User: The target is the xanthine dehydrogenase accessory protein XdhC from Gammaproteobacteria: MSAADAAVTGFSGASDARTSILGALRTQGCGRFRARPMTSWQTAIATCHQAAEGFVVVTLLQAKGSTPRDGGSKIVVTQTKTFDSIGGGGLEHLVITRARDLLAQGVPVQCVEHFPLAGKANQCCGGSVSALFETFPESKRSVVVFGAGHVGKAVVQVLSECDARIDWVDARAEQFPEVIPGNVQRLVLDQPEMLIETLRGDAIVLILTHDHALDYRLLRRLLDETELSSIGMIGSQTKSNRFRARLRRDGIPEEEDARWRCPVGLPEVGGKLPMEVAISIAAEVLSQSLPLDGGEMVGASWKSVQAVLGKP

The starting design is a 70-residue minibinder: MSDVTLYYATLNNGIVYLIQVPTSEGPPTWEEAVEKVRKMNPSVTEEDVLSVRLRGRNGRPVLEEARRAR

Structure prediction before any mutation:
């Protein structure tokens, strides 16, 4: 059975056991998913890193007493998925829950934690295991690019090599390259302005379309529906002046003009080739301050590791 | 305010279609989701669609139970 013999979604290694998402099969009511075999922790790390996605690597350490798996086993945990396994069951559930709590802190954390195995309905007090948690938060820079024309392609090419997550939006799926970097998500939406109410409050928005009417609708929705203040738009000074006049006629006050720029990019970087324009735009994006996260990296201290591993 | 909910429809080539579903109707069925994708791009086949997930606020997918295939 060709469609049904696709890898079972519940076993594809991308599912959280508690929140099992049972796509993969063709039916009228459920998500369908043609899963690949379980993703190893090695592949998961590479994939998450390339996507600039936040993840946690959990490594089982040598334990006192019995353990469900050999030391050195790993599981990779994101906010929505898990990859590979440390033996399953209640221990794995506790570890996944804890990993997600740590990841939500939004800063790099390294710590060792103790997990008793007494929860197994079995023999005696049971053993215990320690696990090393290493968190790798997602990129703090969120960029939304409207338009997959020549400039959009060049901008995404440059920014994808930077510390960023990129949502790339166009109504025309055929405009996107077939192969893209892992930190770029191609989004098709025939009314792109409908995306705007769902954007992160710190998103950097680049309006790089070929359509003046669409550019203005995007700008209006951004100004009306968000508090975003990093909005760049390609265009001439003439387009910029025309849009400002139109905003005034539409009742938008002049102080809102501080929230957007046209032309976008660094004026001292001249050039009209798409890549030269893209470098100018990318430099401007990178020059913007990221929100300062509050935490310094907290590595596992020798004392904390000794306390955990020395427990009777 | 918005009476439309967005869903990610992810294709096997990695392209994601954002489909609009009236909020009052709840999550779409697989067939409804595929139909909405095909309205945006008729060349997409049902076999091209890998998953459909709710788009949450702030642009992140929400961890949520998808409807089960039969």

Where does it sit?

Model: Binder V16 and L18 pair backbone to backbone with the target strand around R186 and V188. Binder M40 lies against target L189 and D190, while binder W30 reaches target R32 on another strand. All structures and binding outcomes here come from computation, not measurement. Each candidate adds mutations to the template, the best design so far.

User: What does L18Y+R55F do?

Model: L18 rests against target L187 and L189; R55 touches target L195 and hydrogen-bonds to T198. Predicted affinity decreases sharply. The binder sits differently, with Y18 keeping its backbone pairing but trading target L187 for L195, and F55 touching T198 without a hydrogen bond. Either aromatic ring may be responsible.

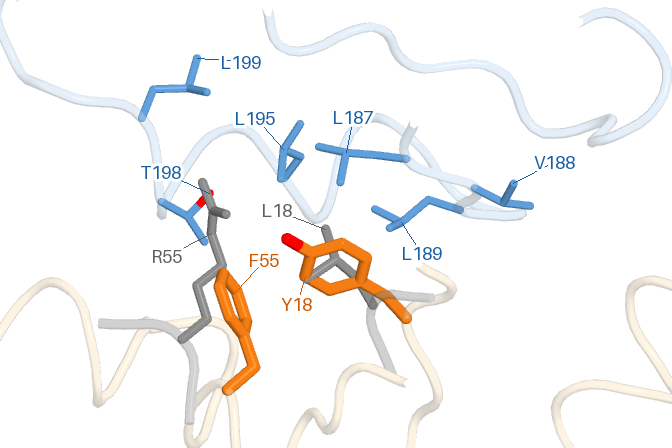
L18Y+R55F near target L187, L189, L195 and T198, with old side chains gray, new ones orange and target residues blue. The close-ups each come from a single predicted structure, whose polar contacts are dashed; the discussion ignores those that don't recur across predictions.

User: And L6F+E31R?

Model: L6 grazes target M194, L195 and T198, while E31 has no lasting contact. Predicted affinity is about level, so the template stays. F6 meets target M194 in a different binding orientation, and R31 remains free.

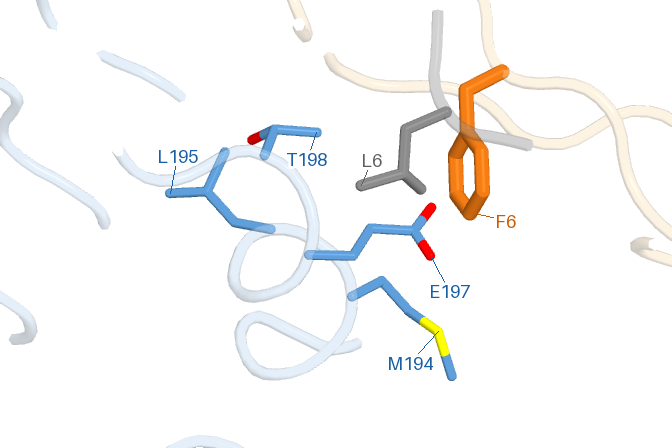
L6F beside target M194, L195 and T198.

User: What about Q20V+L63P?

Model: Q20 brushes target L189, Q191 and M194, and L63 touches target T80. This candidate is predicted to bind better and becomes the template. V20 settles against M194, P63 still meets T80, and binder E65 gains a salt bridge to target R100. Valine may suit the nonpolar methionine, but neither mutation is tested alone.

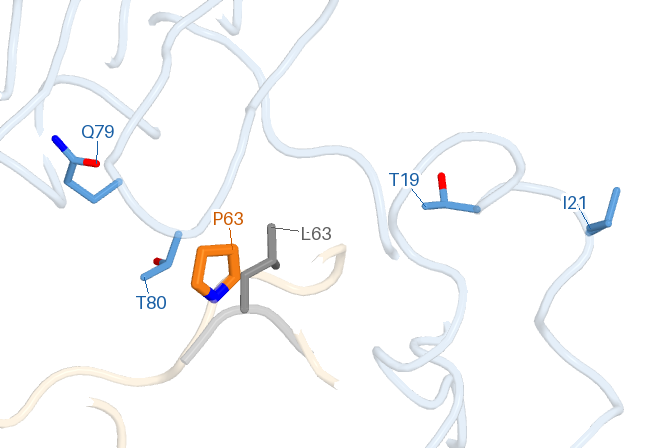
L63P near target Q79 and T80.

User: How does R67P fare?

Model: In this template, R67 has no consistent target partner. The modelled interaction is essentially unchanged, and the mutation is left behind. Proline finds no partner either, which probably explains the indifference.

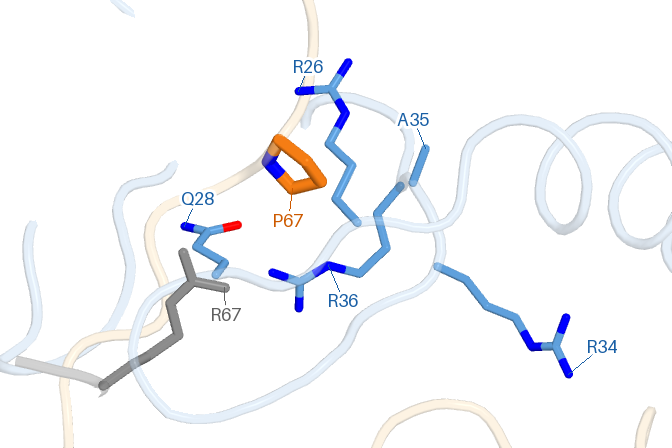
R67P near target R26, Q28 and R34, with the old binder overlaid on the new pose.

User: What happens with Y8Q+M40R+L50E?

Model: Y8 has no stable contact, M40 meets target L189 and D190, and L50 skims target R32 and R34. The combination is expected to enhance affinity and is carried forward. Q8 grazes target Q185, R40 lies against D190, and E50 pairs with the backbone of R34 while forming a salt bridge to target R36. Binder R55 also gains a salt bridge to target D167. Complementary charges and added strand pairing plausibly help, though the credit cannot be divided.

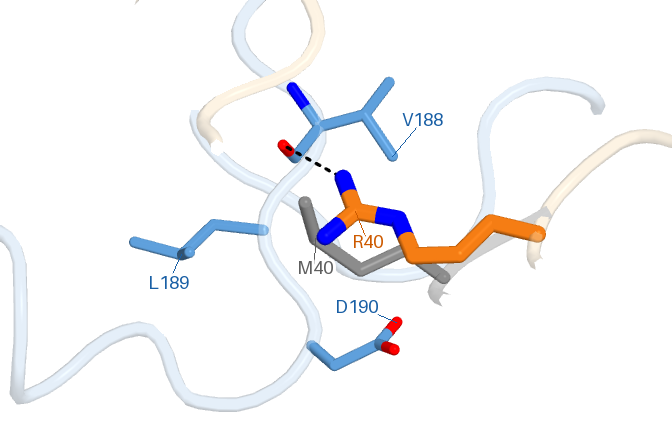
M40R beside target V188, L189 and D190.

User: And V16A?

Model: V16 touches target Q185 and L187 while pairing with the backbone of R186 and V188. The modelled interaction gets stronger, making this the template. A16 gives up the side-chain contacts but keeps the pairing. Binder Q8 and G14 now hydrogen-bond to Q185, and binder M1 reaches target R221. The smaller side chain may let the neighboring residues settle more snugly.

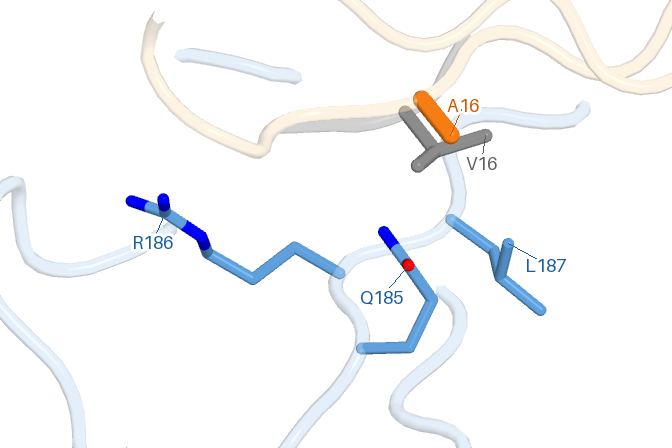
V16A opposite target Q185, R186 and L187.

User: What does E46D do?

Model: E46 has a backbone hydrogen bond with target R34. Predicted affinity hardly moves, and the template stands. D46 keeps that bond, adds a salt bridge to R34 and touches target L22. These extra contacts do not explain the flat result.

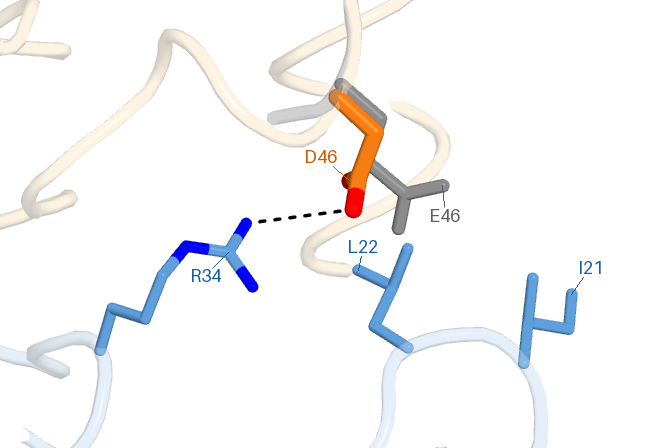
E46D near target I21, L22 and R34.

User: How about V49T+L54I+R57H?

Model: V49 and L54 make backbone hydrogen bonds with target R34 and C30, respectively; R57 brushes target E197 and T198. The set is computed to be strongly unfavorable. The binder adopts another orientation, where H57 touches target L195 and hydrogen-bonds to T198, but T49 and I54 disengage. Losing the attachment along that target strand is a likely cause, though no single mutation can be blamed.

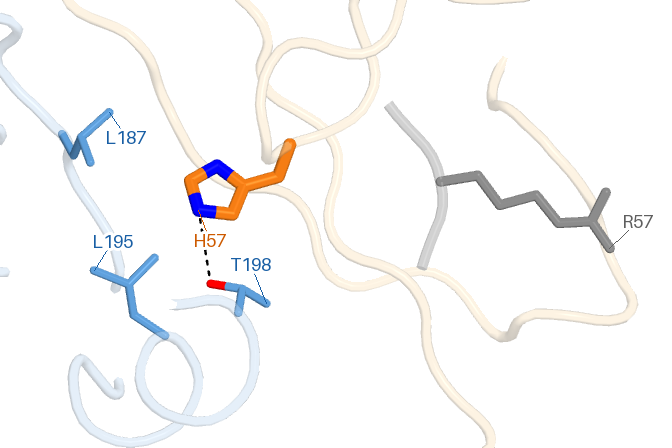
R57H near target L187, L195 and T198, with the old binder overlaid on the new pose.

User: And L6M+E47L?

Model: L6 now rests on target L195, and E47 only skims target R34. This candidate is predicted to bind worse. M6 spreads across target L189, M194 and L195, while L47 stays peripheral. Binder M1 leaves target R221, and binder Q8 and N58 lose hydrogen bonds to target Q185 and M194. Those losses may outweigh the broader nonpolar contact.

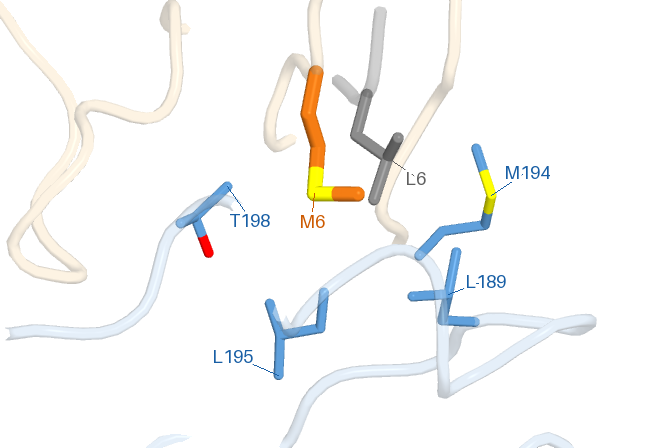
L6M beside target L189, M194 and L195.

User: What comes of A16K+P28I?

Model: A16 pairs with the backbone of target R186 and V188, and P28 grazes target R32. The modelled interaction gets much weaker. K16 keeps the pairing and touches target Q185 and L187, as valine does, while I28 has no lasting contact. Binder Q8 and G14 lose their bonds to Q185, and binder L6 leaves target L195. This fits a preference for a small residue at 16, although losing the proline may also matter.

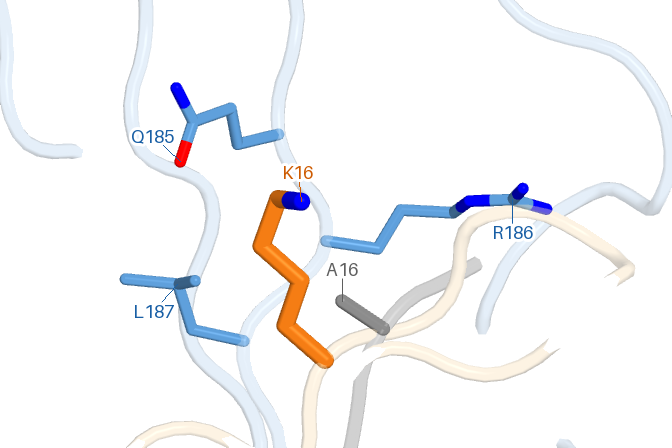
A16K opposite target Q185, R186 and L187.

User: What about E25V+E46Y+S51K?

Model: E25 is unengaged, E46 has its backbone bond to target R34, and S51 sits against target F33. These mutations are expected to reduce affinity. Neither V25 nor Y46 holds a contact, and K51 approaches target K81. Binder W30 and V49 also lose target R32 and R34, respectively. Repulsion between the lysines and a loosened hold on the strand could both contribute.

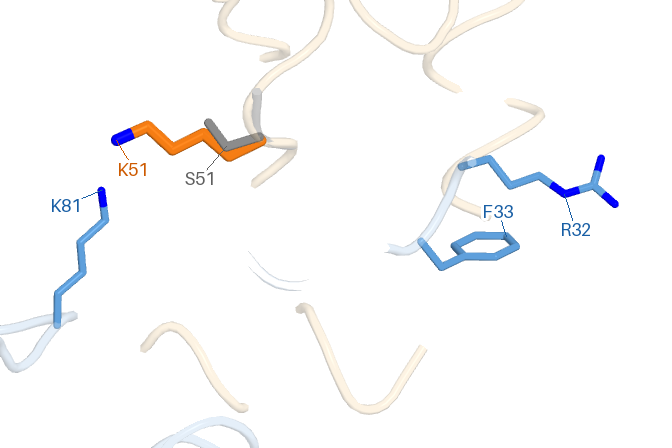
S51K near target R32, F33 and K81.

User: And E47A?

Model: E47 lies at the fringe of target R34. The change is computed to be neutral and is not retained. A47 is just as marginal, suggesting that the glutamate contributes little.

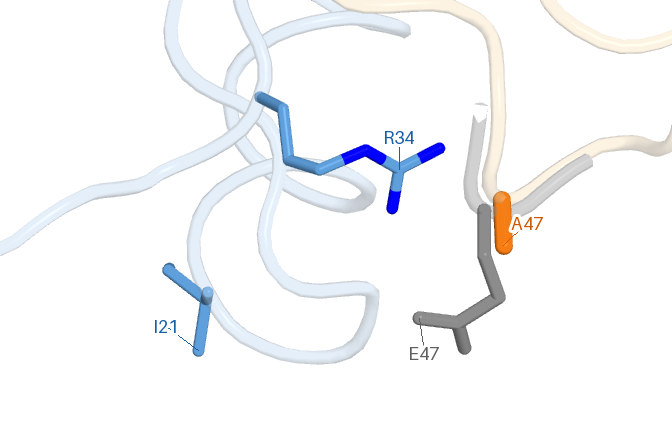
E47A near target I21 and R34.

User: How does E25D+R53Q+A69D fare?

Model: E25 and A69 lack stable partners, while R53 lightly touches target C30 and G31. Predicted binding is much the same, leaving the template in place. Q53 lies against target G31 and F33 without evident benefit, and neither aspartate engages the target.

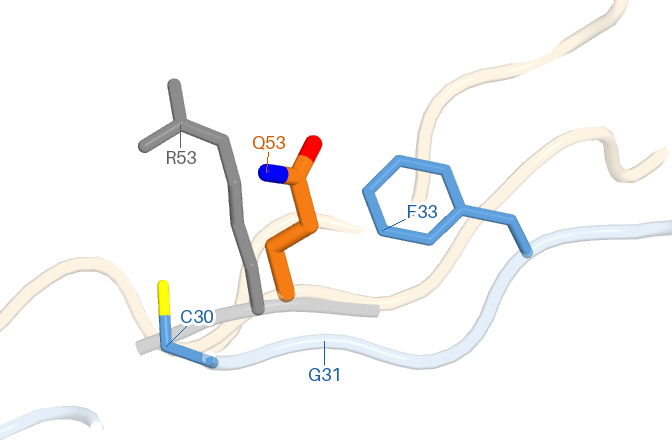
R53Q beside target C30, G31 and F33.

User: What does P22A+S24Y+R40E do?

Model: P22 and S24 have no regular contacts, whereas R40 forms a salt bridge with target D190 and a hydrogen bond to the backbone of target A171. Predicted affinity decreases. A22 and Y24 remain free, but E40 loses both bonds and puts a negative charge beside D190. The charge reversal is the likeliest cause, though it is not isolated.

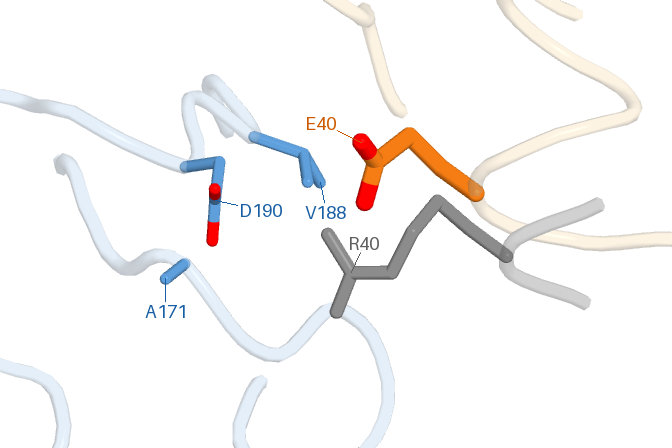
R40E near target A171, V188 and D190.

User: And M1D+S24L?

Model: M1 lies against target E197, R221 and E225, while S24 has no partner. The candidate is predicted to bind about equally well and is not adopted. L24 stays free, and D1 forms a salt bridge with R221, perhaps offsetting the lost methionine contacts.

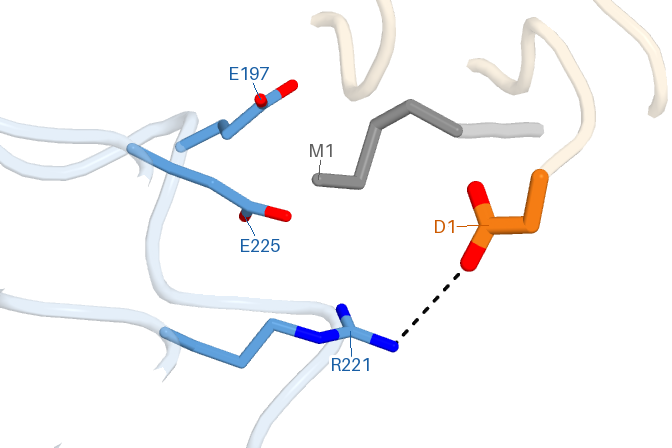
M1D near target E197, R221 and E225.

User: Which design comes out best, and what does this target want?

Model: The best carries Y8Q+V16A+Q20V+M40R+L50E+L63P: MSDVTLYQATLNNGIAYLIVVPTSEGPPTWEEAVEKVRKRNPSVTEEDVESVRLRGRNGRPVPEEARRAR

It is predicted to bind far better than the start, and its interface is modelled with confidence.

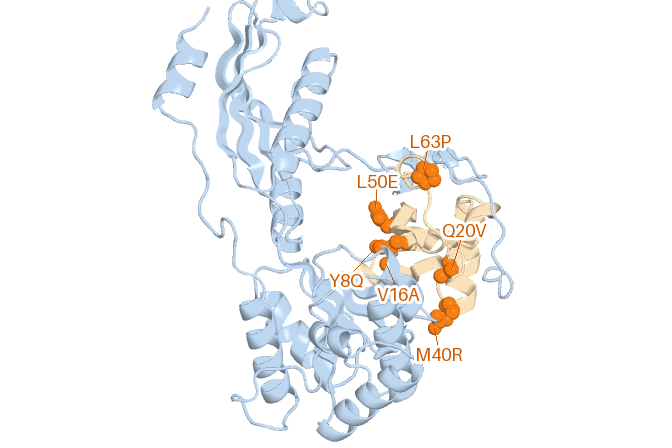
The final complex, with the target pale blue, the binder pale orange and side chains that differ from the start as orange spheres.

The predictions favor backbone pairing along two target strands: binder A16 and L18 with target R186 and V188, and binder E50, V52 and L54 with target R34, R32 and C30. Among side chains, the clearest preference is for a small residue at binder position 16, accompanied by hydrogen bonds from binder Q8 and G14 to target Q185.

Less directly, they favor a positive residue at binder position 40 facing target D190, a negative one at 50 facing target R36, and arginine at 55 facing target D167. The best design also keeps nonpolar contacts, with binder L18 against target L187 and L189, binder L6 against target L195, and binder W30 against target L25 and R32.

Judging from combined mutations, the predictions disfavor a long side chain at binder position 16, aromatics at 18 and 55 together, like-charge pairings at 40 or 51, and changes that pull binder residues 46 to 54 off their target strand. Added contacts alone do not reliably raise predicted affinity.